Interviewer: The target is a bacterial DUF433 domain-containing protein, or possibly one domain of it: MKVTDWKERISIDPNVCHGKPCIKGTRIWVSLIVDNLAFGSSEEEIFEAYPSLTREDIRAALAYAAEMARERYVDIPIKQTA

The starting binder is this nanobody: QVQLVESGGGLVQAGGSLRLSCAASRSDVIFYSMGWYRQAPGKQRELVADIIGLKRTNYADSVKGRFTIARDNAKNTAYLQMNSLKPEDTAVYYCNAILADDGGKRLWGQGTQVTVSS

A model of the two together, with the target as the first chain:
Amino acid sequence: MKVTDWKERISIDPNVCHGKPCIKGTRIWVSLIVDNLAFGSSEEEIFEAYPSLTREDIRAALAYAAEMARERYVDIPIKQTA
Amino acid sequence: QVQLVESGGGLVQAGGSLRLSCAASRSDVIFYSMGWYRQAPGKQRELVADIIGLKRTNYADSVKGRFTIARDNAKNTAYLQMNSLKPEDTAVYYCNAILADDGGKRLWGQGTQVTVSS
């Protein structure tokens, strides 16, 4: 099983979901999943609301988001804690 | 084809409350967001409140603290609780939703009148 490789579960094709990242086979936007998690939805609540999703799909969405956050010439964190 | 069915409008005195409902005509569709816009005579349509996914809410500054949006995903229904109503809240309120599975297609309800008398 290749659940740890988000590329196997996420489409970024311009002809699918209007080029927005989505879970393959579902057309559910990655941003919808990340928004739900960021605003306090549990995985159980997400599965109940979007039954086509699996735990592996959630992990793929998070892995995608982490990769996008890791891109870094633009995100030069300034010492915000100081 | 999916339609949005609005209810709950009417006439109310200032300081009163109303609860708007917006239900999808089918339960098997997935919405990215649901919410309300309003339009008063001679004014542009403006966002009142929306909910993205299950819990992410946004409100117009003019209604913060008075209006609450919530969503029942099992029924594909959104609710707008409107408290402490003011005459300036008088408008036609339009339900709006964005489909998650059809390129983000935006749907509009037919609108429901809310009139707040002083």

How does it sit?

Designer: Its structures and binding effects, however plausible, are only predictions. I number each chain sequentially, with no antibody scheme. In CDR1, the binder's I30 rests against target I28 and Y50, and its Y32 against target W29 and L32. In CDR2, I52 meets target D35, while L54 lies along target N36, E45 and A49. The binder's K55 and R56 both touch target F39 and form salt bridges with target E45 and D35, respectively. Framework N73 reaches target A49, and D101 in CDR3 leans on target R27.

Interviewer: The first round is R56T, in CDR2. What happens?

Designer: It ranks far worse. Arginine paired with target D35 and lay against F39. Short, branched threonine cannot form that salt bridge, but the complex is too uncertain to establish a cause.

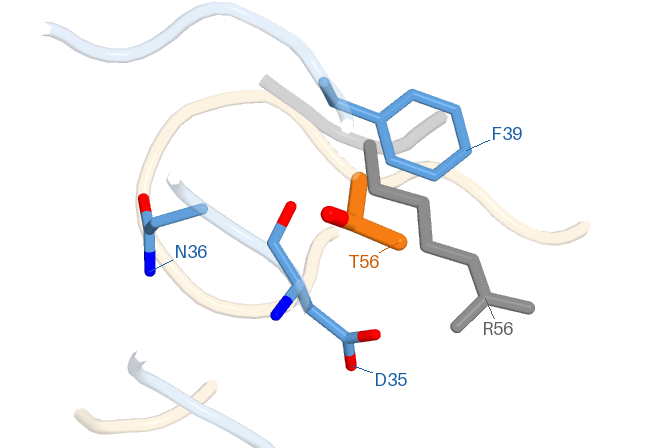
R56T near target D35, N36 and F39, with the old side chain gray, the new one orange and the target's residues blue. Here and below, any dashes link polar atoms that lie close in one sampled model; the text goes by what most predictions agree on, which may be fewer bonds.

Interviewer: What about R56L/I98V?

Designer: The pair is predicted to diminish binding greatly, and yields no reliable placement. Leucine removes the charge facing target D35, while valine shortens a CDR3 residue that only grazed target W29. Their effects cannot be separated.

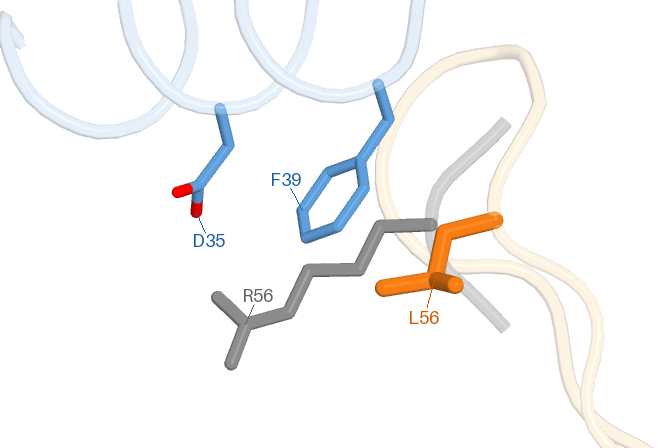
R56L beside target D35 and F39.

Interviewer: And A100I, in CDR3?

Designer: The modelled interface improves. Alanine scarcely reached target R27 and W29, whereas isoleucine settles against target I28, W29 and L32. The larger hydrocarbon probably covers a hydrophobic patch that alanine left exposed. This becomes the working design.

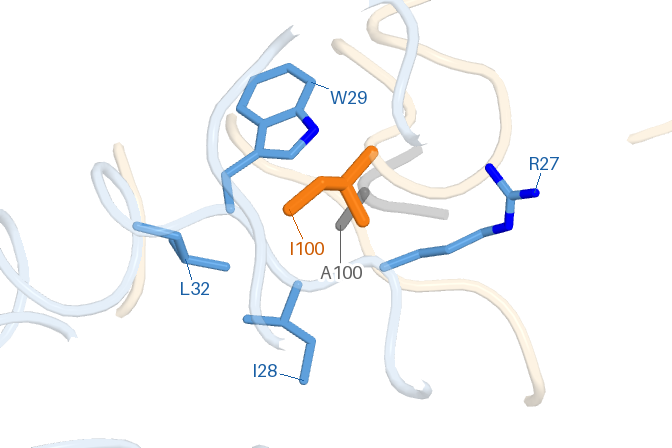
A100I with target R27, I28, W29 and L32.

Interviewer: How does G53D fare in CDR2?

Designer: It ranks far worse, with no dependable docking. Glycine lightly touched target L32, N36 and Y50. Aspartate may crowd that spot or bring negative charge too near target D35.

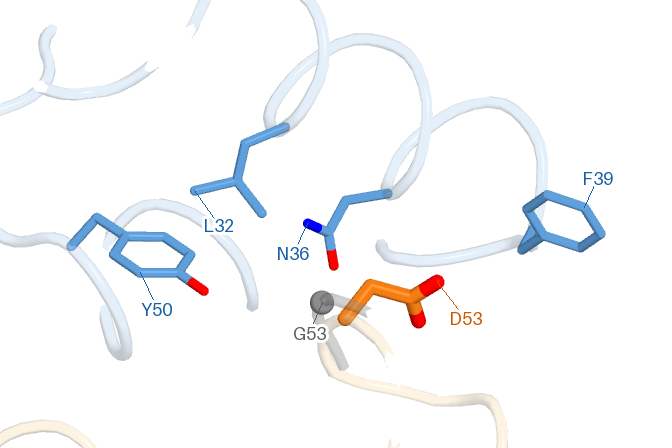
G53D among target L32, N36, F39 and Y50.

Interviewer: What does R56G do?

Designer: It is predicted to boost binding, and joins the working design. The salt bridge to target D35 goes, as do binder K55's contacts with target G40. Glycine hardly touches target F39, but binder I52 now rests against that ring. Removing the side chain may let the loop settle differently, which threonine and leucine might not allow. The salt bridge looks dispensable.

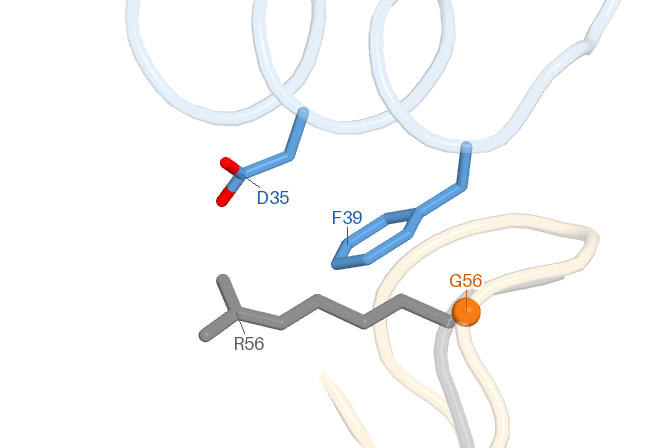
R56G next to target D35 and F39.

Interviewer: And Y32V/G53D, across CDR1 and CDR2?

Designer: That is computed to be highly unfavorable, and the binder's position becomes uncertain. Its tyrosine lay against target W29, S31 and L32 and hydrogen-bonded to D35. Valine has neither the ring nor the hydroxyl, but G53D already fared badly alone, so this says little about valine.

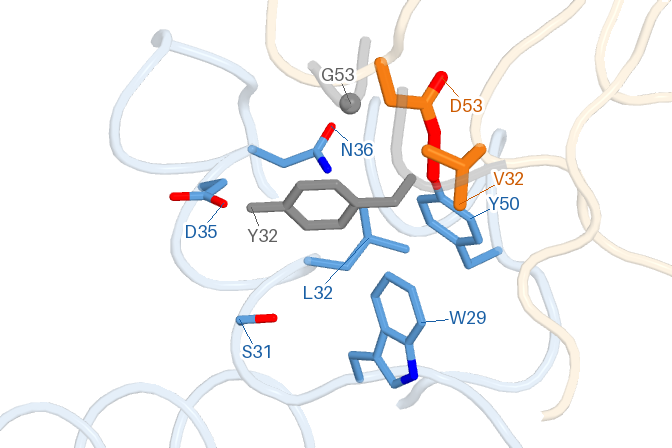
Y32V/G53D with target W29, S31, L32, D35, N36 and Y50.

Interviewer: What comes of G56F/D102S?

Designer: The modelled interface deteriorates sharply. Phenylalanine makes fuller contact with target F39 than glycine did, but binder I52 loses its own contact there. In CDR3, serine skims target H18 just as aspartate did. Bulk at 56 may disturb CDR2, though either mutation could contribute.

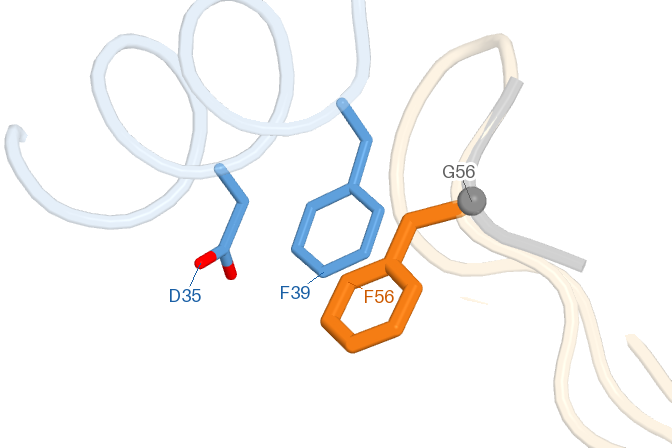
G56F alongside target D35 and F39.

Interviewer: How about G53A/I98L?

Designer: This pair ranks better, and both enter the working design. Alanine nestles against target D35 and N36, where glycine made only faint contact with L32, N36 and Y50. Leucine 98 keeps no consistent contact, losing isoleucine's brush with target W29.

Elsewhere, binder D28 gains a backbone hydrogen bond to target R27, binder I30 meets that same arginine, and binder Y32 bonds to the backbone of target S31. Binder I52 leaves target D35, and binder I100 leaves target L32. A methyl group filling a small gap is plausible, but leucine could also be adjusting CDR3, so neither gets sole credit.

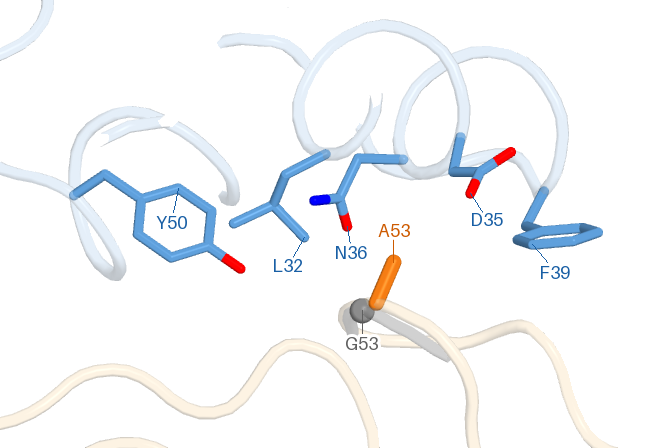
G53A amid target L32, D35, N36, F39 and Y50.

Interviewer: And A53P?

Designer: It is predicted to bind far worse. Alanine fitted against target D35 and N36, while proline gives no trustworthy arrangement. Its ring restricts the backbone and removes an amide hydrogen, which may distort CDR2.

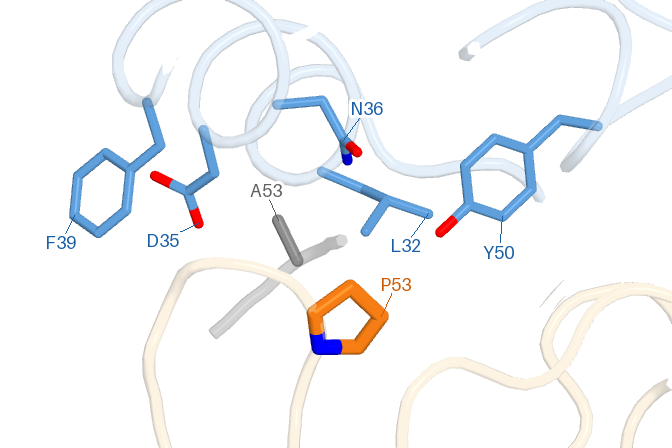
A53P with target L32, D35, N36, F39 and Y50.

Interviewer: What about A53L/G103P?

Designer: It ranks far worse, leaving the docking unresolved. Leucine may be too large for alanine's place by target D35 and N36. Proline stiffens CDR3 where glycine's backbone hydrogen-bonded to target H18. Either could be responsible.

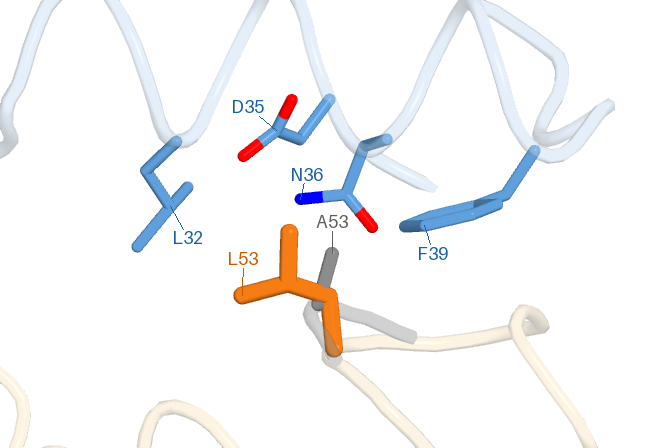
A53L near target L32, D35, N36 and F39.

Interviewer: How does L54S/D102Y turn out?

Designer: The combination is computed to be strongly unfavorable. Serine still hydrogen-bonds to target N36, but gives up leucine's packing against N36 and A49. Tyrosine only grazes target H18, where aspartate had a backbone hydrogen bond. Binder I30 gains target I28, while binder Y32 loses its bond to target L32's backbone and binder K55 leaves target S41. Lost hydrophobic cover at 54 may matter, though it is not isolated here.

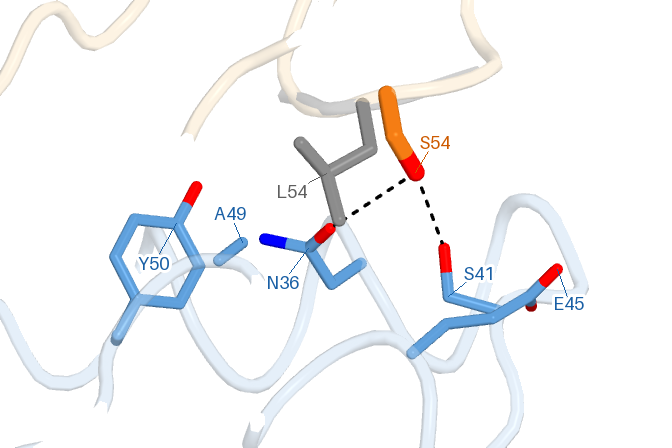
L54S with target N36, S41, E45, A49 and Y50.

Interviewer: And I100Y?

Designer: It ranks worse. Isoleucine by now rests only on target W29. Tyrosine spreads across target R27, I28, W29 and L32 and hydrogen-bonds to the backbone of I28 and W29. However, binder D28 and I30 both lose target R27. The ring may gain its contacts at CDR1's expense, suggesting a size limit here.

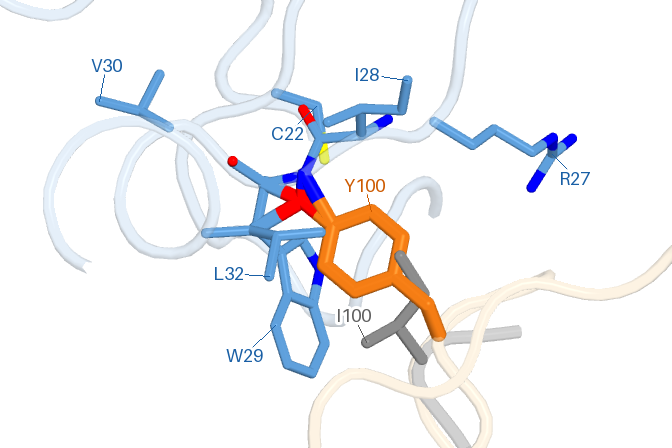
I100Y among target C22, R27, I28, W29, V30 and L32.

Interviewer: What happens with V29T/G56S?

Designer: The modelled interface deteriorates. In CDR1, threonine loses valine's slight touch on target R27, and binder D28 and I30 also part from that arginine. Serine 56 and binder A53 both gain packing on target F39, apparently without compensating. The loss cannot be assigned to one mutation.

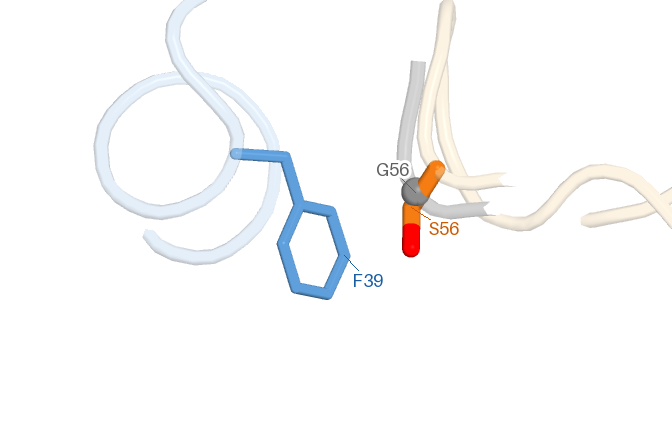
G56S beside target F39.

Interviewer: And D28E, in CDR1?

Designer: The ranking is essentially unchanged, so the working design keeps aspartate. Its backbone hydrogen-bonded to target R27, whereas the longer glutamate finds no lasting partner. Binder I30 also loses target R27, and binder D102 its bond to target H18. These contacts may contribute little.

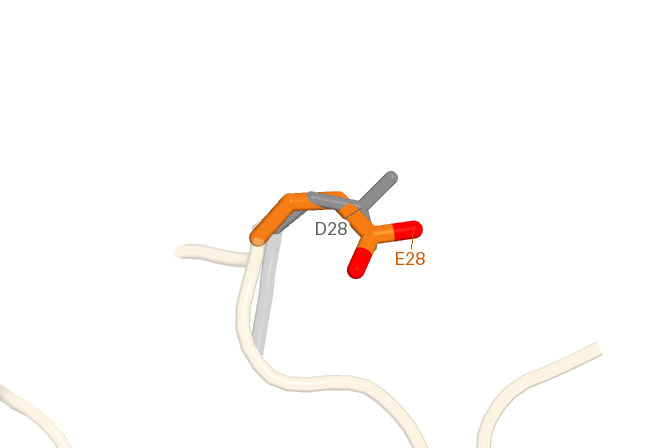
D28E, with no target residue close enough to be drawn.

Interviewer: What does D101T do in CDR3?

Designer: Predicted binding stays about level, and the mutation is not kept. Aspartate lay against target R27 and formed a salt bridge, while neutral threonine hardly reaches it. Binder D28 and I30 lose that arginine too, and binder D102 loses its bond to target H18. Exposed salt bridges often add little because water competes for the charges. This also cautions against blaming lost R27 contacts alone for the earlier declines.

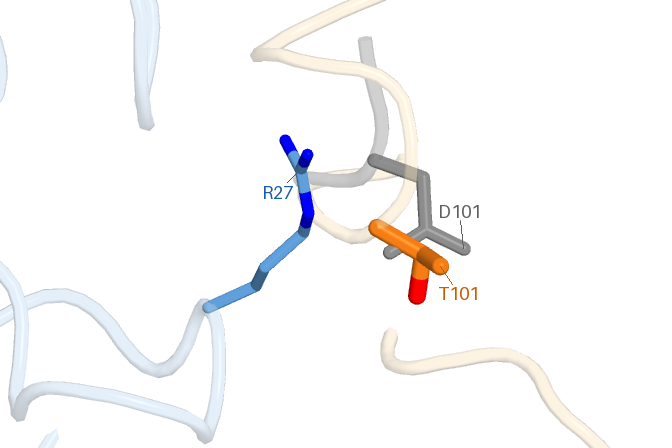
D101T next to target R27.

Interviewer: How about L54E?

Designer: It is predicted to diminish binding greatly. Glutamate preserves leucine's backbone hydrogen bond to target N36 and its packing on N36 and A49, and adds a hydrogen bond to target Y50. Binder I30 loses target R27, and binder Y32 its bond to target L32's backbone. Those changes hardly explain such a drop. Partly burying a negative charge near target E45 may be the cost.

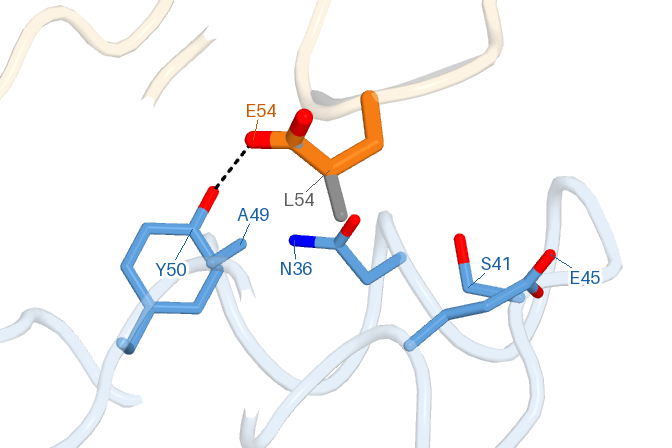
L54E with target N36, S41, E45, A49 and Y50.

Interviewer: And L54V/D101N?

Designer: That ranks worse. Valine keeps the backbone bond and packing with target N36 but trades A49 for Y50. Asparagine gives up the salt bridge and only brushes target R27. Binder I30 shifts from target R27 to I28, and binder K55 gains target F39. Binder D28 loses target R27, and binder A53 loses target D35. Since D101T was tolerated, valine's shorter reach is the likelier cause, though unproven.

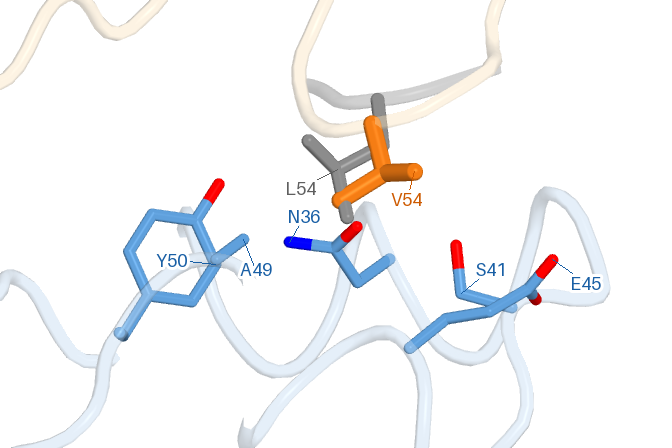
L54V near target N36, S41, E45, A49 and Y50.

Interviewer: What about D102Q?

Designer: It ranks about the same, so aspartate stays. The backbone hydrogen bond to target H18 fades to a glancing contact with glutamine, and binder I30 moves from target R27 to I28. Neither that bond nor the charge appears essential.

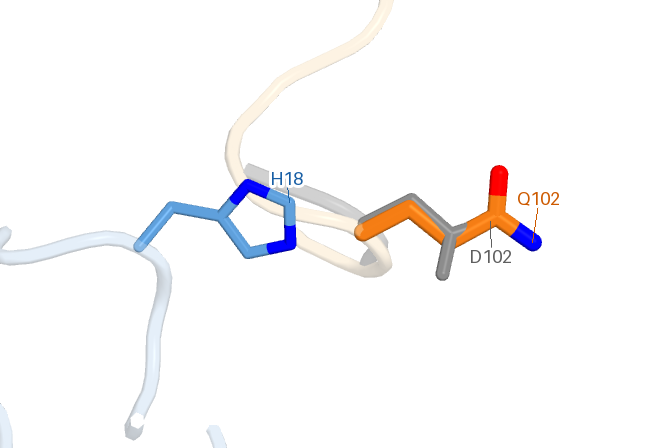
D102Q beside target H18.

Interviewer: Which design comes out best overall?

Designer: The one carrying G53A/R56G/I98L/A100I, which ranks far better than the start and has a confidently predicted interface: QVQLVESGGGLVQAGGSLRLSCAASRSDVIFYSMGWYRQAPGKQRELVADIIALKGTNYADSVKGRFTIARDNAKNTAYLQMNSLKPEDTAVYYCNALLIDDGGKRLWGQGTQVTVSS

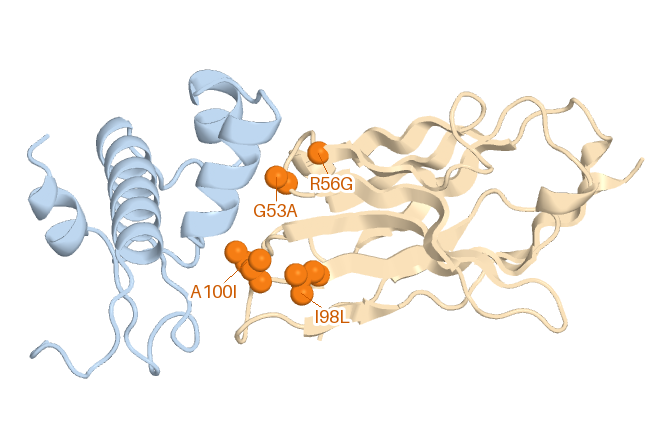
The whole final complex, with the target pale blue, the binder pale orange and side chains that differ from the start as orange spheres.

Interviewer: So what does this target want from a binder?

Designer: The predictions favor a close fit along the target helix bearing S31, L32, D35, N36 and F39. In CDR2, that means small alanine at 53, hydrophobic leucine at 54 against target N36 and A49, and glycine at 56, with I52 reaching target F39. Binder K55 supplies a positive charge for target E45, and binder Y32 offers a ring and hydrogen bonds around target W29, S31, L32 and D35, although neither's contribution is isolated.

In CDR3, they favor a medium-sized hydrophobic residue, isoleucine, at 100 against target W29. Leucine at 98 comes with the best design but has no steady contact. Binder positions 28, 101 and 102, facing target R27 and H18, tolerate the polar replacements tried singly.

They disfavor negative charge at 53 or 54, proline at 53, threonine at 56 and tyrosine at 100. Paired mutations also argue, less firmly, against bulk at 53 or 56 and a shorter side chain at 54. Extra contacts alone do not make a design rank better here.